# Fitting a nanobody to a DUF86 domain-containing protein

How does a binder grip a surface where greasy and polar side chains lie side by side? On this largely helical site of a DUF86 domain-containing protein from Cyanobacteriota, phenylalanine, leucine and tryptophan sit among glutamines and glutamates. Covering the nonpolar groups is generally favorable, but their polar neighbors need new hydrogen bonds to replace the water they lose.

The structures here are computed rather than measured, so every effect on binding is a prediction.

Target sequence: MERDKQSILDIVDSIHLIFEYLQSTNWENFEQNTKDQDAVIRRLTIIGEATKRLSHEFRSRNPEIPWRKMAGLRDIIVHEYDDLKLDIIRQIIEVELPAVLQSLQPLLPPPPENQSND

Starting nanobody: AVQLQASGGGFVQPGGSLRLSCAASGFIFSISVMGWFRQAPGKEREFVSYISIYDDRTYYADSVKGRFTISRDNSKNTVYLQMNSLRAEDTATYYCAKAPVSSRTFTVESVNYWGQGTQVTVSS

The predicted pose of the binder on its target:
């Protein structure tokens, strides 16, 4: 159970890092920056691996969270050509990751000091 | 370059309405926390409202709750502030602001980009 909570934190931290990496860029610049692309893909892989480390019991208790989709994030990217890969990355970042972050919020410990009104 | 272009300010009588718009460019709008601050002469810049990236959750200062509504349109890269039932104390320069979602706060310290502001004046 403590390992499951750590896996959830690893997922959330990786999503926040992806958003931090992209904080001052746009999609045109990202498309030209293979270093940023590689960093994002690495974080998506970490999210998928952390999801797979969650116990079956934990996932069964939280069936509304899209565990299968999260676990498969790397597989979607690995099997695509470069052009399609970038379109898929955009969809994941703009649509899927915000939804995942919202779904995980009830499972998180309270944030540290200087918390947002969020 | 990040640009936040606020518009829609003006003169209005007490009880009137205005709608502010903030057109954004140069960053990935859909993963950014957007909001509004205001500053009256001789006062510190104060929080008005923000809208989150997930589920489009909205937050308001107590002084504007129930009267102002923030919204966003990701297809137009624009955030809006609908201001109803305006009062003289709402008179200020209104600033559109952007903060990273990772900061988990929407404060003067956590905002990383500011617009130029638009003047709202409420007087009889």
């Amino acid at each position: 159970m403590e390992r499951d909570k750590q896996s959830i934190l690893d997922i959330v931290d990786s999503i926040h890092l992806i958003f931090e990496y992209l904080q001052s860029t746009n999609w045109e610049n990202f498309e030209q920056n293979t270093k940023d692309q590689d960093a994002v893909i690495r974080r998506l892989t970490i999210i998928g691996e952390a999801t797979k480390r969650l116990s079956h019991e934990f996932r069964s208790r939280n069936p509304e969270i899209p565990w299968r989709k999260m676990a498969g994030l790397r597989d979607i990217i690995v099997h695509e050509y470069d052009d399609l890969k970038l379109d898929i990355i955009r969809q994941i970042i703009e649509v899927e990751l915000p939804a995942v972050l919202q779904s995980l919020q009830p499972l998180l410990p309270p944030p540290p000091e200087n918390q947002s009104n969020d | 370059a990040v640009q936040l272009q606020a518009s829609g300010g003006g003169f209005v009588q007490p009880g009137g309405s205005l709608r502010l718009s903030c057109a954004a460019s140069g960053f990935i709008f859909s993963i950014s926390v957007m909001g509004w601050f205001r500053q009256a002469p001789g006062k510190e810049r104060e929080f008005v409202s923000y809208i989150s990236i997930y589920d489009d959750r909205t937050y308001y200062a107590d002084s504007v709750k129930g009267r102002f509504t923030i919204s966003r349109d990701n297809s137009k890269n624009t955030v809006y502030l609908q201001m109803n039932s305006l009062r003289a104390e709402d008179t200020a320069t209104y600033y559109c602001a952007k903060a990273p979602v990772s900061s988990r706060t929407f404060t003067v310290e956590s905002v990383n980009y500011w617009g130029q502001g638009t003047q709202v004046t409420v007087s009889s």

Residues belong to the nanobody unless marked as the target's, and numbering runs sequentially along each chain rather than by an antibody scheme.

At the start, the first binding loop, CDR1, reaches target F19, L22, W27 and E94, among others. CDR2 meets target F19, Q102 and Q105, and CDR3 meets target F19, Q23 and Q115. Each design is compared with the baseline, the best design so far.

## 1. What happens with F29->R in CDR1 and R57->N in CDR2?

Result: Predicted binding is reduced, and both edits are dropped.

F29 has no stable contact with the target, and R57 only grazes target Q105. The variant cannot be placed reliably, so its contacts are unknown. Trading an aromatic ring for a charge might unsettle CDR1, but neither edit is tested alone.

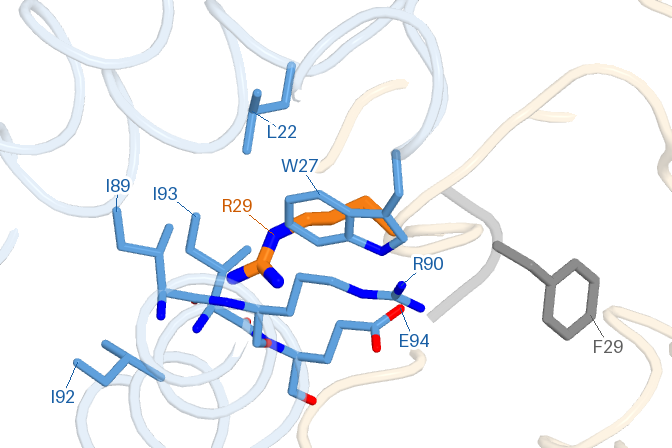
F29->R is overlaid on the baseline pose near target L22, W27 and I93, with the old side chain gray, the new one orange and target residues blue. Only one of the repeated predictions is pictured each time, with dashes for its possible hydrogen bonds; a bond that most other predictions lack is treated as absent in the text.

## 2. Does adding a hydroxyl with A99->S in CDR3 matter?

Result: Predicted binding is unchanged, so A99 stays.

Alanine and serine both just brush target Q23, and the hydroxyl finds no partner on the target. Elsewhere, Y54 settles against target P98 and gains hydrogen bonds to the backbone of target P98 and Q102, with no evident benefit.

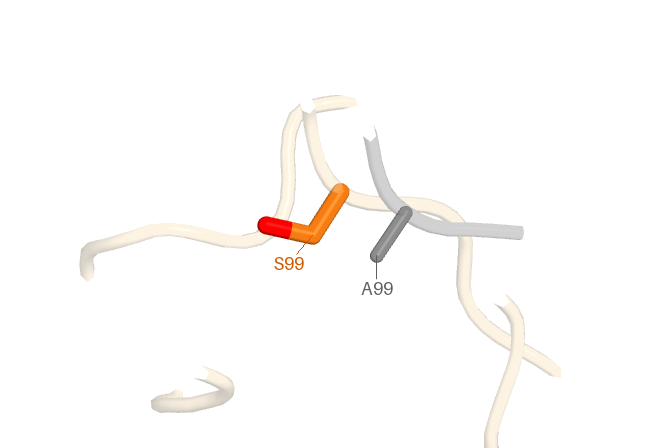
A99->S is shown with no target residue close enough to draw.

## 3. How does CDR1 respond to I31->P?

Result: The edit reduces predicted binding, and I31 is retained.

I31 rests against target F19, L22 and I93, a nonpolar patch well suited to its branched hydrocarbon. With proline, no dependable pose emerges. Proline has less reach and restricts the backbone, so lost packing or an altered loop could be responsible.

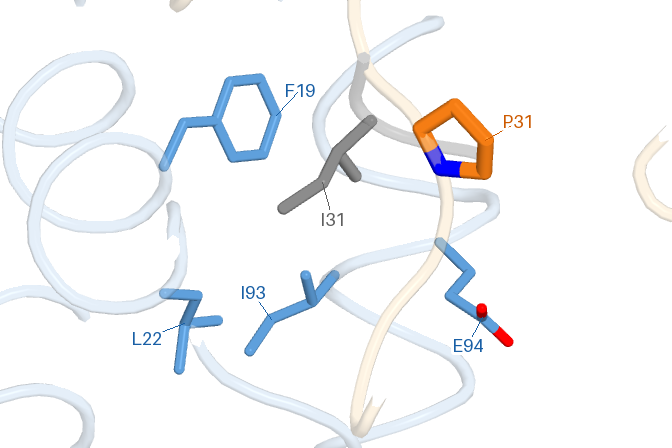
I31->P is overlaid on the baseline pose beside target F19, L22, I93 and E94.

## 4. What does a positive charge from Y113->R do in CDR3?

Result: Predicted binding is unchanged, and the baseline stands.

Tyrosine makes glancing contact with target S24, while arginine finds no lasting partner. Y54 gains the same contacts as in design 2, and I28 stops packing against target E94. Position 113 appears to contribute little.

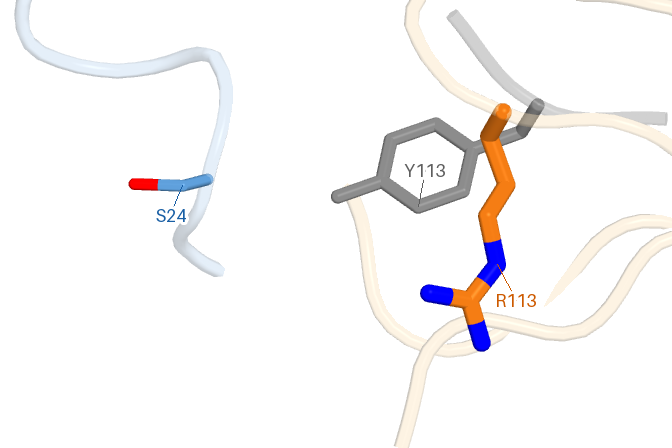
Y113->R is shown near target S24.

## 5. What comes of the longer, unbranched side chain of I53->M in CDR2?

Result: Predicted binding remains unchanged, so I53 stays.

Isoleucine lies against target F19, and methionine gives up that contact. Neighboring Y54 now packs against target F19 and P98 while leaving target Q102, which may compensate.

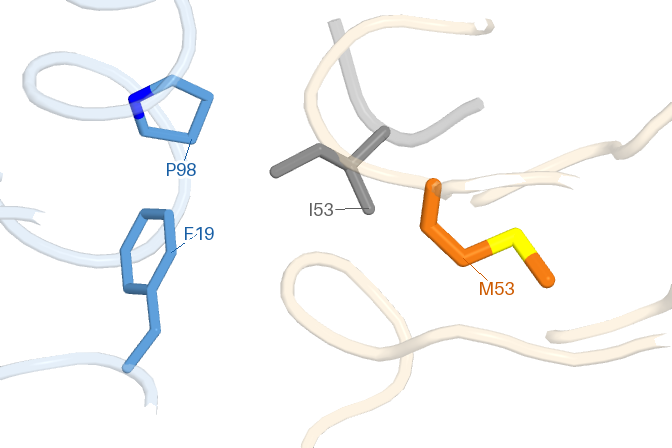
I53->M is shown with target F19 and P98.

## 6. What follows from I28->P in CDR1?

Result: Predicted binding is reduced, and the baseline keeps I28.

I28 nestles among target L22, T25, N26, W27 and E94, and its backbone forms a hydrogen bond with that of target T25. The proline variant has no trustworthy placement. Proline lacks a backbone NH and limits the loop's shape, so it plausibly disrupts this close fit.

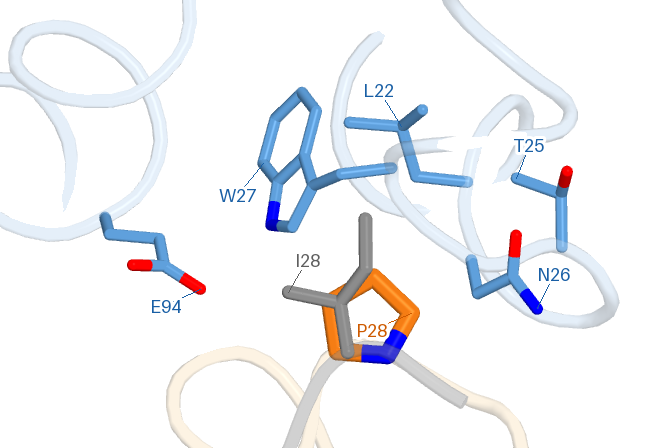
I28->P is shown among target L22, T25, N26, W27 and E94.

## 7. Does removing a charge with D55->N in CDR2 make a difference?

Result: Predicted binding is unchanged, and the edit is set aside.

D55 makes a backbone hydrogen bond to target Q102, whereas asparagine holds no persistent contact. Meanwhile, the I31 backbone gains a hydrogen bond to target Q23, perhaps offsetting the loss.

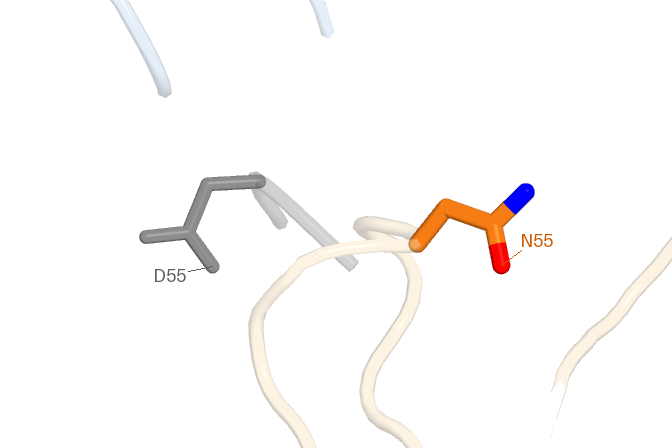
D55->N is shown with the old binder overlaid on the new pose and no target residue near enough to draw.

## 8. How do S52->Y in CDR2 and K98->Q in CDR3 fare together?

Result: The pair leaves predicted binding unchanged and is not kept.

Neither serine nor tyrosine at position 52 engages the target. K98 donates a hydrogen bond to target Q23, which the shorter glutamine scarcely reaches. The pose shifts, bringing Y54 against target P98, Y59 against target P111 and V101 against target H16, while I53 leaves target F19 and Y54 leaves target Q102. These gains and losses may roughly cancel.

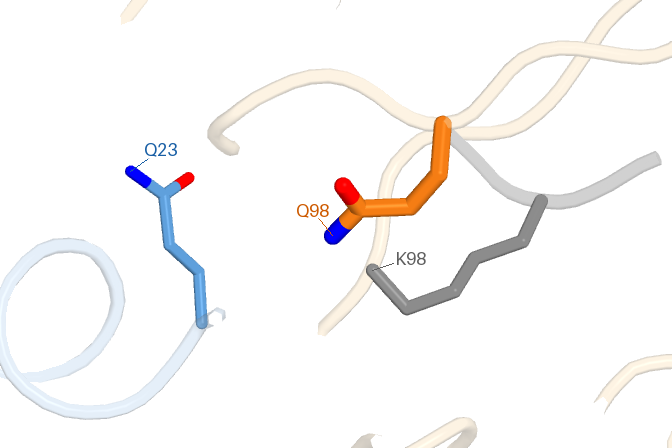
K98->Q is shown beside target Q23.

## 9. What if Y50->A and Y54->T remove two aromatic rings from CDR2?

Result: Predicted binding is unchanged, and both tyrosines stay.

Y50 only skims target S116, and alanine has no steady contact. Y54 lies against target Q102 and Q105, while threonine sits against target P98 and Q102 and hydrogen-bonds to the latter. I31 also loses its packing with target I93. A small polar residue seems able to stand in for the ring at position 54.

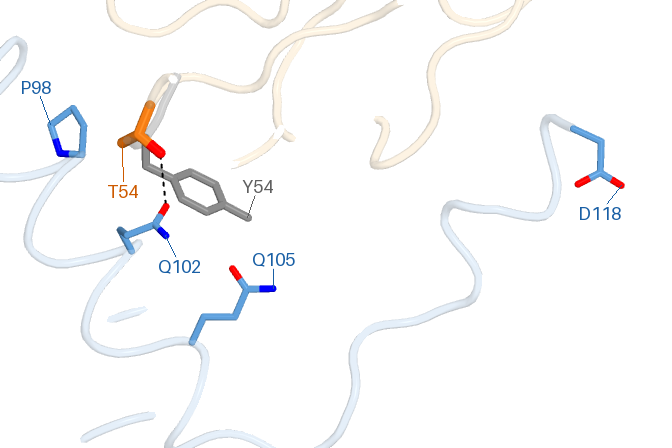
Y54->T is shown with target P98, Q102, Q105 and D118.

## 10. What about Y54->S alone in CDR2?

Result: Again predicted binding is unchanged, and the baseline holds.

Serine keeps tyrosine's contact with target Q102 but loses the one with target Q105. Together with design 9, this suggests that the ring is dispensable.

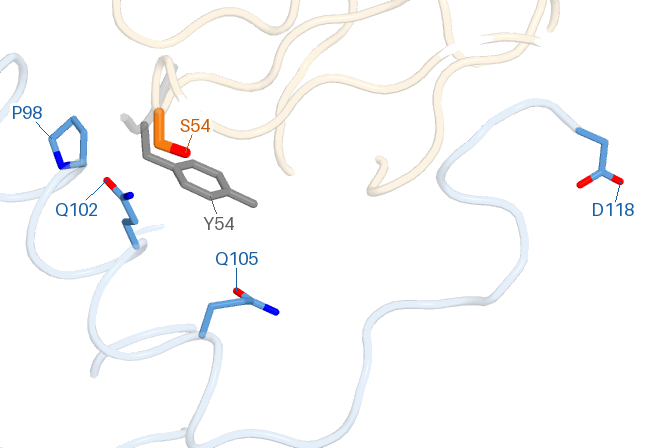
Y54->S is shown with target P98, Q102, Q105 and D118.

## 11. What is the effect of R104->E and T105->S in CDR3?

Result: Predicted binding is improved, and both edits enter the baseline.

R104 lightly touches target H16 and P111, and glutamate is similarly loose beside target P112 and N114. T105 packs against target Q115, whereas serine, a methyl group smaller, only grazes target N114 and Q115. Elsewhere, D56 gains a hydrogen bond to target Q102.

The faint local contacts do not explain the gain. The charge reversal, the smaller side chain or the new bond might contribute, and neither edit can be credited alone.

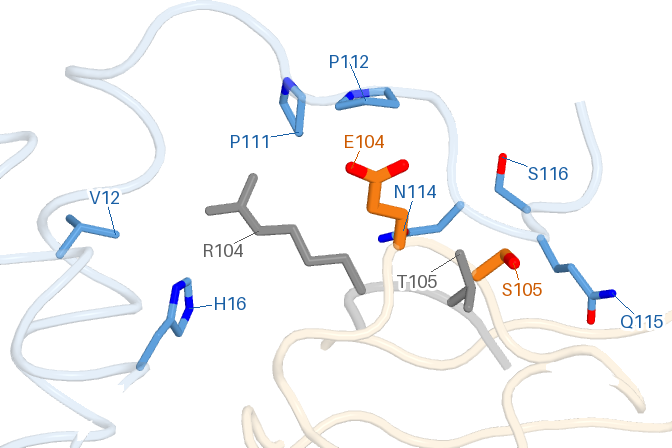
R104->E and T105->S are shown near target H16, P111, P112, N114 and Q115.

## 12. Does one extra methylene from N112->Q in CDR3 matter?

Result: The edit improves predicted binding and is carried forward.

N112 has no stable partner on the target. Glutamine forms hydrogen bonds with the backbone of target Q23 and with target S24, probably because the same amide group now reaches farther.

Other CDR3 residues join in. K98 gains a hydrogen bond to the backbone of target Q23, and V101 both packs against that glutamine and bonds to it through its own backbone. The bond from D56 to target Q102 disappears, a loss that this network seems to outweigh.

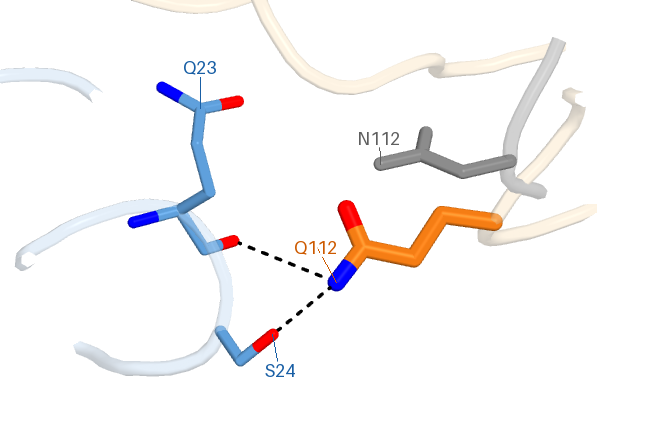
N112->Q is shown beside target Q23 and S24.

## 13. What does the smaller, neutral side chain of D55->S do in CDR2?

Result: Predicted binding is improved, so S55 joins the baseline.

In this baseline D55 no longer holds a target contact, and serine makes none either. Next door, Y54 leaves target L101 to lie against target P98 and hydrogen-bond to its backbone.

Serine may act indirectly through the loop's shape, but the contacts do not settle the cause. Similar Y54 contacts bring no gain in designs 2 and 4, nor does removing the charge with asparagine in design 7, although those use an earlier baseline.

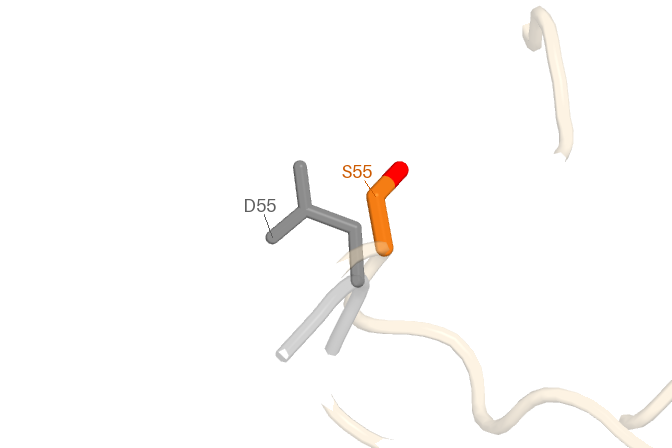
D55->S is shown with no target residue close enough to draw.

## 14. How does an added methyl from S102->T play out in CDR3?

Result: With predicted binding unchanged, S102 stays.

Serine hydrogen-bonds to target E20, while threonine only brushes target H16 and E20. The branch may hinder the hydroxyl's approach, yet losing this bond appears to cost little.

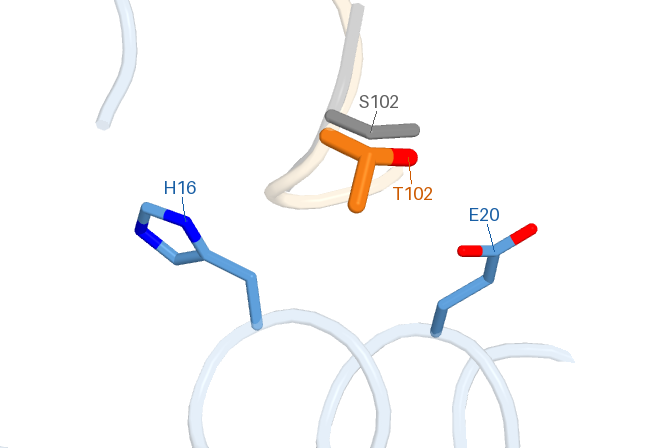
S102->T is shown near target H16 and E20.

## 15. What happens when S105->N puts an amide in CDR3?

Result: Predicted binding is reduced, and S105 is retained.

Serine has a marginal contact with target N117, and asparagine has no consistent one. So small a difference does not explain the outcome, though the larger amide may suit the loop less well.

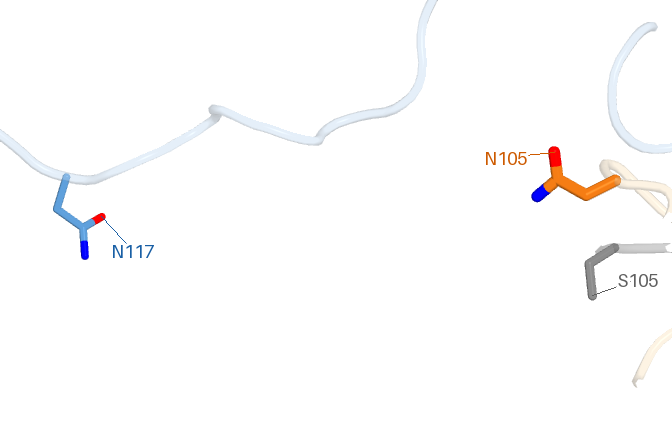
S105->N is shown near target N117.

## What does this target want from a binder?

The best overall is design 13, which carries D55->S, R104->E, T105->S and N112->Q. Its predicted binding is greatly improved over the start, and its modeled interface is moderately confident.

Final nanobody: AVQLQASGGGFVQPGGSLRLSCAASGFIFSISVMGWFRQAPGKEREFVSYISIYSDRTYYADSVKGRFTISRDNSKNTVYLQMNSLRAEDTATYYCAKAPVSSESFTVESVQYWGQGTQVTVSS

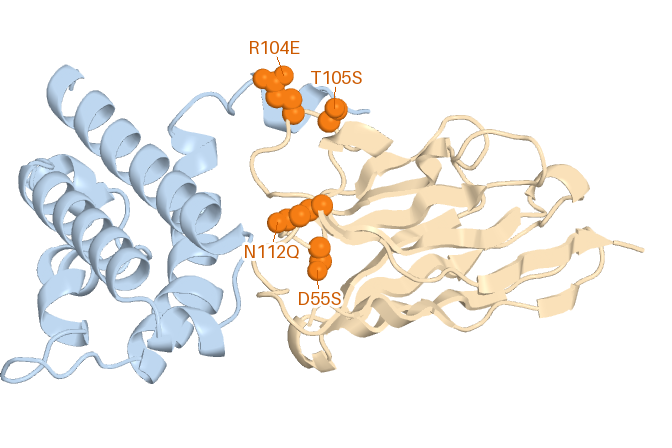
The final complex shows the target in pale blue and the binder in pale orange, with side chains that differ from the start as orange spheres.

The predictions favor branched nonpolar side chains at positions 28 and 31, covering target F19, L22 and W27, with S30 hydrogen-bonding to target E94 alongside. In CDR3 they favor a polar network around target Q23 and S24, with a glutamine at 112 long enough to reach it. K98 adds hydrogen bonds there, and P100 and V101 supply packing.

At the edges, the predictions favor serine at 55 and the pairing of glutamate at 104 with serine at 105, for less certain reasons. Positions 53, 54, 99, 102 and 113 tolerate the replacements tried. The edits to avoid, by these predictions, are proline at 28 or 31, asparagine at 105, and F29->R combined with R57->N.